A tryptophan on a short helix of the target stood among the hydrophobic and charged residues of the binding site. The target was a 4-oxalocrotonate tautomerase-like domain-containing protein from Actinomycetes, and the binder was an 81-residue helical miniprotein. All structures and outcomes were computed, with nothing measured in the laboratory.

Target sequence: MPHLTVHALESDLVGREAALIEKLTDAVVAVYGEWARSIAVVQLIGLPRGRWGIGGLSAEAPSPSVTFGIKEGAFSRPDADEIIARLVAGVTDAIAAVLGERVRSGVTIEFVGTRPGRSGVGGVVVTS

Starting binder: SDYDDLTPEERSKRQALIRLFFYENEDKMLNYFKYKRKYEKMLKNGEITEEEFKELVKELDKKFKKLYDKYMKKVDEKLKR

Backbone model:
Amino acid sequence: MPHLTVHALESDLVGREAALIEKLTDAVVAVYGEWARSIAVVQLIGLPRGRWGIGGLSAEAPSPSVTFGIKEGAFSRPDADEIIARLVAGVTDAIAAVLGERVRSGVTIEFVGTRPGRSGVGGVVVTS
Amino acid sequence: SDYDDLTPEERSKRQALIRLFFYENEDKMLNYFKYKRKYEKMLKNGEITEEEFKELVKELDKKFKKLYDKYMKKVDEKLKR
Repeated sequence: MPHLTVHALESDLVGREAALIEKLTDAVVAVYGEWARSIAVVQLIGLPRGRWGIGGLSAEAPSPSVTFGIKEGAFSRPDADEIIARLVAGVTDAIAAVLGERVRSGVTIEFVGTRPGRSGVGGVVVTS
Repeated sequence: SDYDDLTPEERSKRQALIRLFFYENEDKMLNYFKYKRKYEKMLKNGEITEEEFKELVKELDKKFKKLYDKYMKKVDEKLKR
């Protein structure tokens, strides 16, 4: 399941949560297909000012950061570069559309691949 | 609905089974992009019309939803027994 964790300033998220979840889900669906809409997970984590440090200092206006959970095998697919490019563009577009164009250039996305045997559901290791 | 009839424990188990479906089938489901990209290239190259492209994508969505729905029937059967 695509699993997105978004860190942003709480002040940027307030009043925009539903729209952001919807637009991020749209970005996932554009790659995975409509069936994925019901299983995509989006989590929004708001940080208060003073809790986002850059270079040892509190950042004044950090852009959101995204961790995108995906099976590691996706990186080895013949179409992996295009999948990643489409997800990067779509997720960035979703954030900019909802939070404002000025955040676009600073949006960061990290893809975290999970190998077989390196995840668990309900206390059971997922072997595939 | 059948979901509203589930106990909290059954709802939690159902969600876990759905997550397991995703982990087991994510690679197959990313093949959706492989086929959609093929159709996009055909459209760009003039091999199909916009109407034909939309119909192919609609059929692709239907096929992948069918795989998901088949798995969900198994999940729901497990929860009831």

In the starting model, binder helix 1 made most of the contacts, running from target Val121 past Trp35 and Arg77 to Arg86. Helix 2 also touched target Trp35. Each design below changed the binder and was compared with the running best.

## Design 1

With E24N, Y32W and R37L in helix 1, predicted binding was improved. Binder Asn24 hydrogen-bonded to target Ser128, which the glutamate had only grazed. The larger Trp32 kept contact with target Tyr32 and Gly33 and added Ala30, Val31 and Trp35. Leu37 lay against target Glu82 and removed a positive charge near target Arg86, plausibly relieving repulsion. No change could be credited alone, and all three were carried forward.

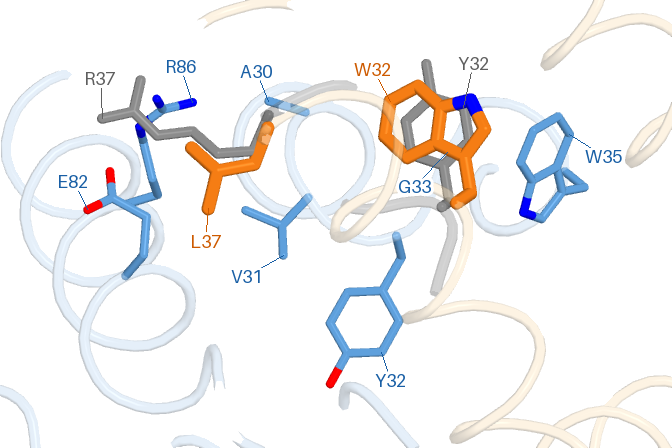
Y32W and R37L near target Tyr32, Trp35, Glu82 and Arg86, with old side chains gray, new ones orange and target residues blue. Here and below, any dashes link polar atoms that lie close in one sampled model; a bond that most other predictions lack is treated as absent in the text.

## Design 2

F64A, in helix 2, was predicted to diminish binding. The phenylalanine had rested against target Trp35, whereas alanine made no lasting contact, suggesting that the ring supplied useful hydrophobic cover.

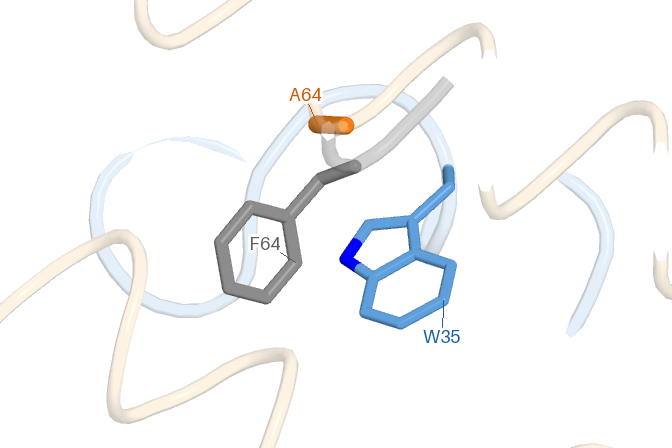
F64A beside target Trp35.

## Design 3

The binder carrying I18T in helix 1 was predicted to bind more tightly and became the running best. Threonine touched target Ile39 just as isoleucine had. Contacts elsewhere were both gained and lost, leaving no clear explanation.

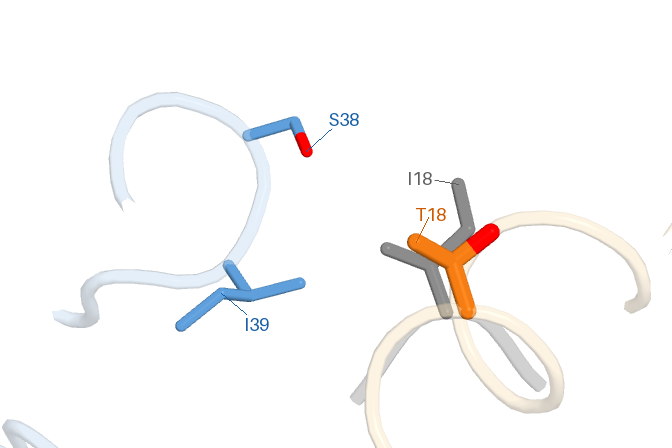
I18T beside target Ser38 and Ile39.

## Design 4

After E59K in helix 2, predicted binding was reduced. Neither side chain made steady contact with the target, so direct contacts did not explain the cost of this charge reversal.

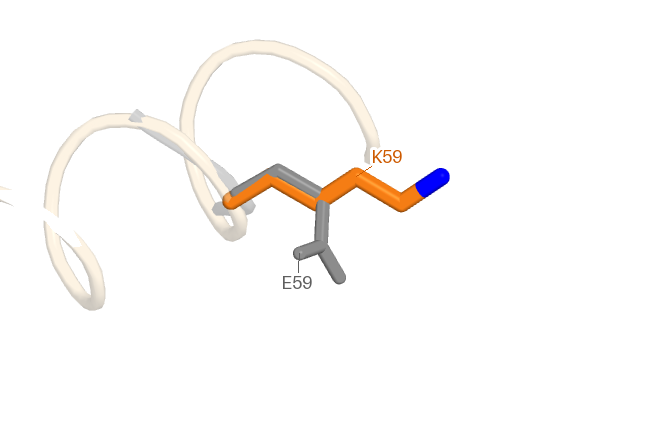
E59K, with no target residue close enough to be drawn.

## Design 5

Together, Q15N, L30D and F33N were predicted to be very harmful. Binder Asn15 lost a faint contact with target Ser38, and Asp30 gave up the leucine's packing against target Tyr32 and Arg77. Phe33 had fitted among target Val31, Asp79, Glu82, Ile83 and Arg86; asparagine kept only Ile83 and hydrogen-bonded to Arg77. Small polar groups probably covered this partly hydrophobic surface poorly, though the changes were not separated.

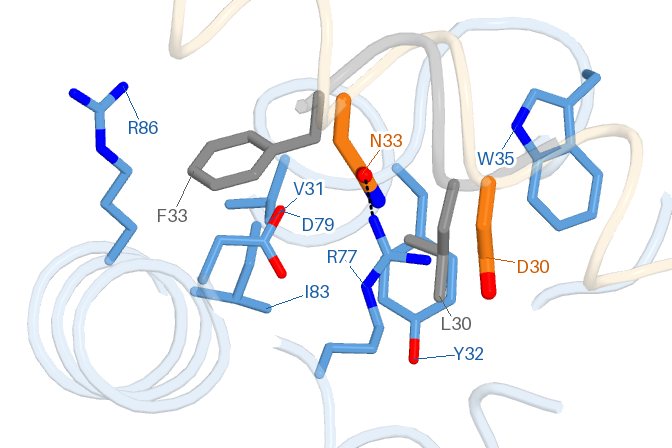
F33N and L30D near target Val31, Tyr32, Arg77 and Ile83.

## Design 6

F33Y alone was predicted to diminish binding sharply. The tyrosine hydrogen-bonded to target Arg86 but lost contact with Asp79 and Glu82, and the salt bridge from binder Glu40 to that arginine disappeared. The pocket appeared to suit a plain aromatic ring, with little tolerance for an added hydroxyl.

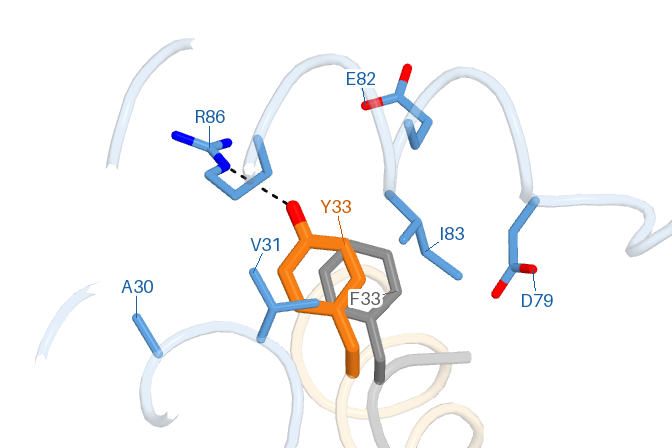
F33Y among target Val31, Asp79, Glu82, Ile83 and Arg86.

## Design 7

With N31M, F33Y and L37F, the binder was predicted to bind far more weakly. Methionine lost the asparagine's hydrogen bond to target Arg77. Binder Tyr33 bonded to that arginine instead and left target Glu82 and Arg86, both of which Phe37 touched. Since F33Y was costly alone, it could have accounted for much of the loss.

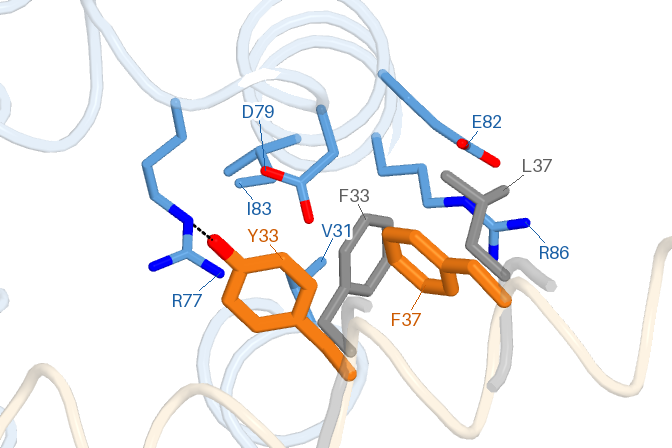
F33Y and L37F near target Arg77, Glu82, Ile83 and Arg86.

## Design 8

Predicted binding was greatly reduced by F22Y, L37R and Y68R. Binder residue 22 moved from target Trp35 to Ile39, while Arg68 in helix 2 still touched Trp35. Arg37 formed a salt bridge with target Glu82 but restored the like charge beside Arg86. Repulsion and poorer aromatic packing may both have contributed.

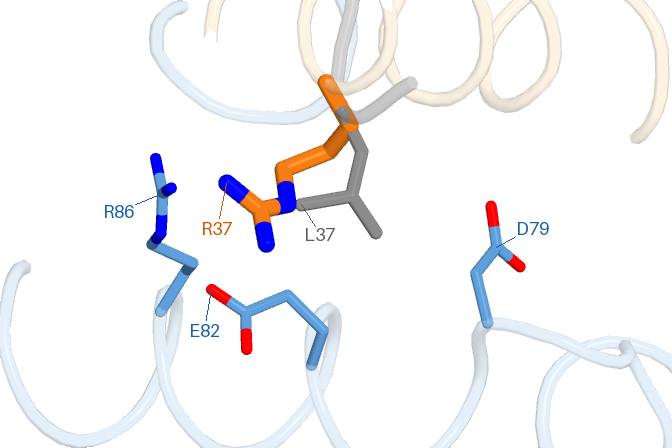
L37R near target Asp79, Glu82 and Arg86.

## Design 9

The combination of F22L, Y23R and N31S was predicted to weaken binding considerably. Binder Leu22 still reached target Trp35 and added Ile39. Arg23 retained most of the tyrosine's contacts, including target Met1, Lys71 and Val126, but lost Ser119. Ser31 gave up the hydrogen bond to target Arg77. The lost polar contacts and rings were possible causes, none tested separately.

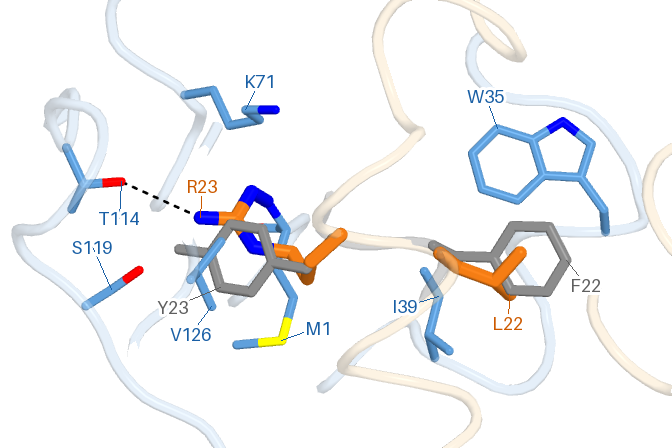
Y23R and F22L near target Met1, Trp35, Ile39, Lys71 and Ser119.

## Design 10

L37Y left predicted binding essentially unchanged and was not carried forward. Tyrosine lay against target Glu82 as leucine had, suggesting room for either uncharged side chain.

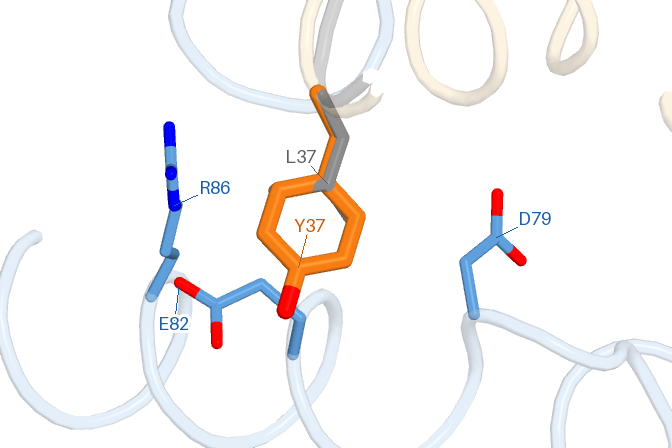
L37Y near target Asp79, Glu82 and Arg86.

## Design 11

L20A, L30T and E40L were predicted to diminish binding severely. Previously, binder Leu20 had covered target Val121 and Val124, Leu30 had lain against target Tyr32 and Arg77, and Glu40 had paired with target Arg86. The new complex could not be modelled reliably, so its contacts were unknown. Trimming both leucines while removing the charge may have weakened widely spaced anchors at once.

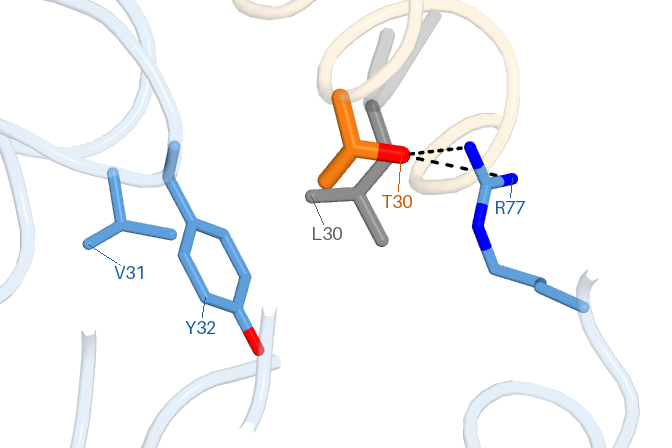
L30T near target Val31, Tyr32 and Arg77.

## Design 12

F22P was predicted to be harmful. Contact with target Trp35 was lost, and in an altered pose the proline only brushed target Ser128. Proline lacks a backbone amide hydrogen and may have distorted helix 1, in addition to removing the aromatic ring.

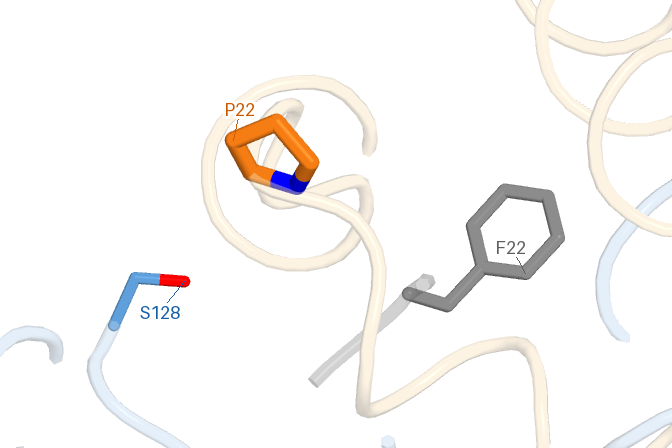
F22P near target Ser128, with the old binder laid onto the new pose.

## Design 13

With M29R in helix 1, the binder was predicted to bind more weakly. Both side chains touched target Trp35, but binder Tyr23 lost its contacts with target Lys71, Thr114 and Ser119. Uncharged methionine may have suited the tryptophan better, although the contacts did not settle the cause.

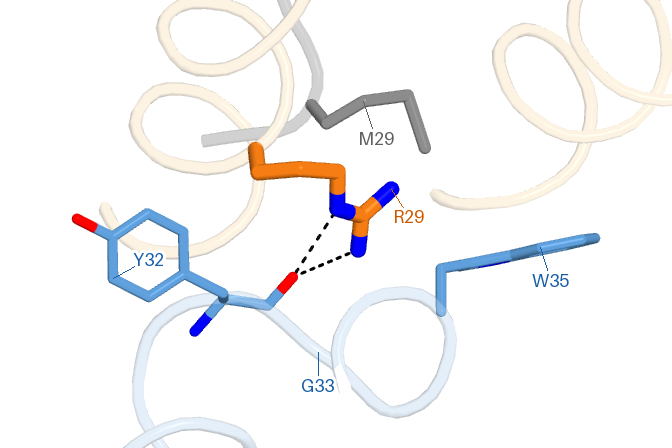
M29R near target Tyr32, Gly33 and Trp35.

## Design 14

N31D, K34Y and L37Y were together predicted to boost binding, and all were carried forward. Binder Asp31 turned a hydrogen bond with target Arg77 into a salt bridge. Where lysine had barely reached the same loop, Tyr34 lay against target Pro78 and Asp79, with a backbone hydrogen bond to the latter. Tyr37 added a hydrogen bond to target Glu82.

Because L37Y alone had been neutral, the gain probably involved position 31, position 34 or the combination. Binder Tyr23 lost the same contacts as in design 13, so that loss was not necessarily costly.

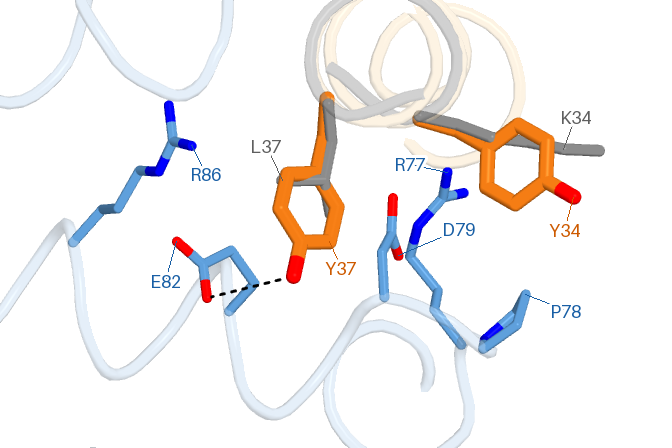
L37Y and K34Y near target Arg77, Pro78, Asp79 and Glu82.

## Design 15

When F22L, Y37R and K65Q were combined, predicted binding was much reduced. Binder Leu22 kept target Ile39 but lost Trp35. Arg37 traded the hydrogen bond to target Glu82 for a salt bridge, again placing positive charge near Arg86. Position 65 in helix 2 had no steady target contact either way. The pattern resembled design 8, and again did not separate the effects at positions 22 and 37.

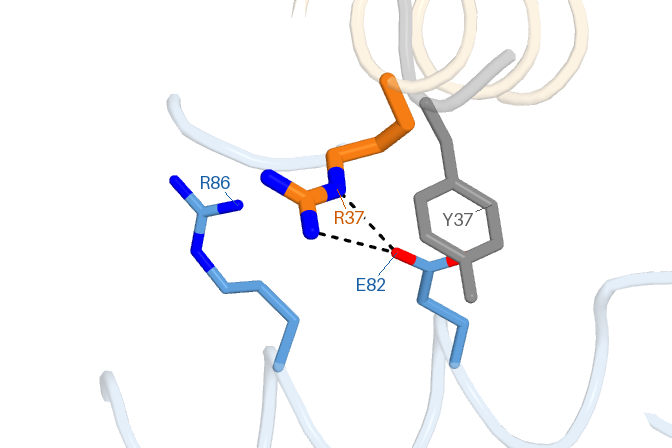
Y37R beside target Glu82 and Arg86.

## Design 16

D31Y was predicted to be highly harmful. It removed the carboxylate paired with target Arg77, and no dependable model of the complex emerged. Bulk may have mattered as well as charge, since neutral asparagine had been accommodated here earlier.

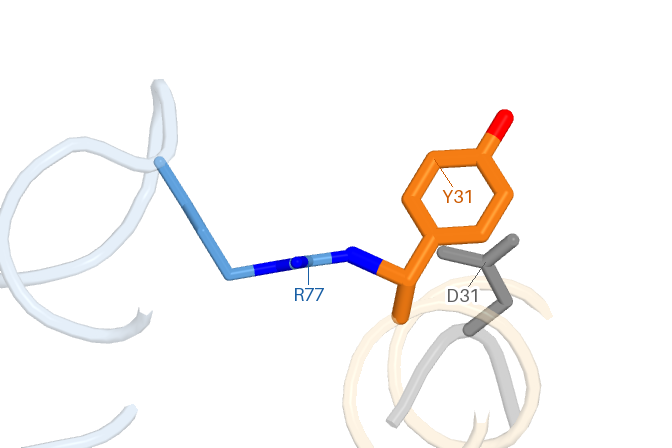
D31Y beside target Arg77.

## Design 17

The L20Y variant was predicted to bind more weakly. Tyrosine kept target Val121 and Val124, added Val126 and hydrogen-bonded to the backbone of Val125. However, binder Glu26, Met29 and Leu30 each lost an interaction with target Trp35, suggesting that the larger ring shifted the helix.

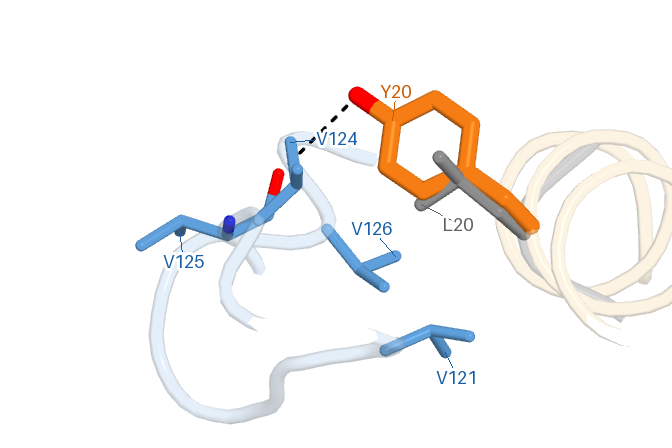
L20Y among target Val121, Val124, Val125 and Val126.

## Overall best and target preferences

Design 14 was the overall best, with a confidently modelled interface and predicted binding far stronger than at the start. It carried I18T, E24N, N31D, Y32W, K34Y and R37Y.

Final binder: SDYDDLTPEERSKRQALTRLFFYNNEDKMLDWFYYKYKYEKMLKNGEITEEEFKELVKELDKKFKKLYDKYMKKVDEKLKR

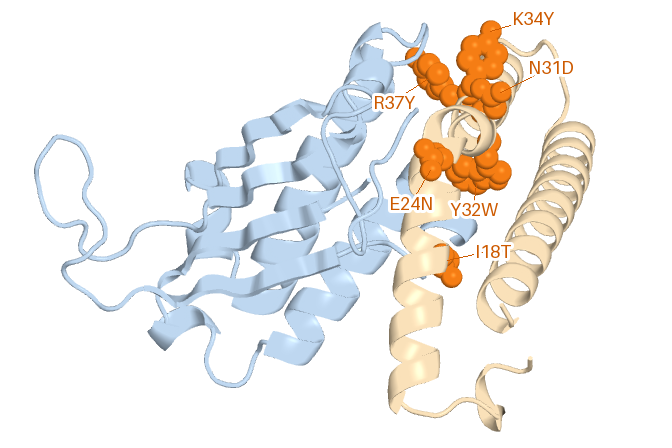
The final complex, with the target pale blue, the binder pale orange and side chains that differ from the start as orange spheres.

The predictions favored a helix with hydrophobic anchors flanked by matched polar groups. Single changes supported binder Phe33 in the pocket at target Val31 and Ile83, Phe22, Met29 and Phe64 around target Trp35, and Leu20 on the target's valine-rich loop. They also favored small, acidic Asp31 over tyrosine at target Arg77, and threonine over isoleucine at position 18.

Support was less direct for binder Leu30 and Trp32 against target Tyr32, Tyr23 near target Met1 and Lys71, Tyr34 on target Pro78 and Asp79, and Asn24 at the target's C-terminal end. Binder Asp27 and Glu40 supplied acidic partners for target Arg77 and Arg86, and position 37 accepted uncharged leucine or tyrosine.

The predictions argued against a hydroxyl on the ring at binder position 33, proline at 22, tyrosine at 20 or 31, and positive charge at 29 or 59. Arginine at 37 and small polar residues at 30 also appeared unfavorable, though only in combined changes. Extra hydrogen bonds did not ensure tighter predicted binding when existing packing was disturbed.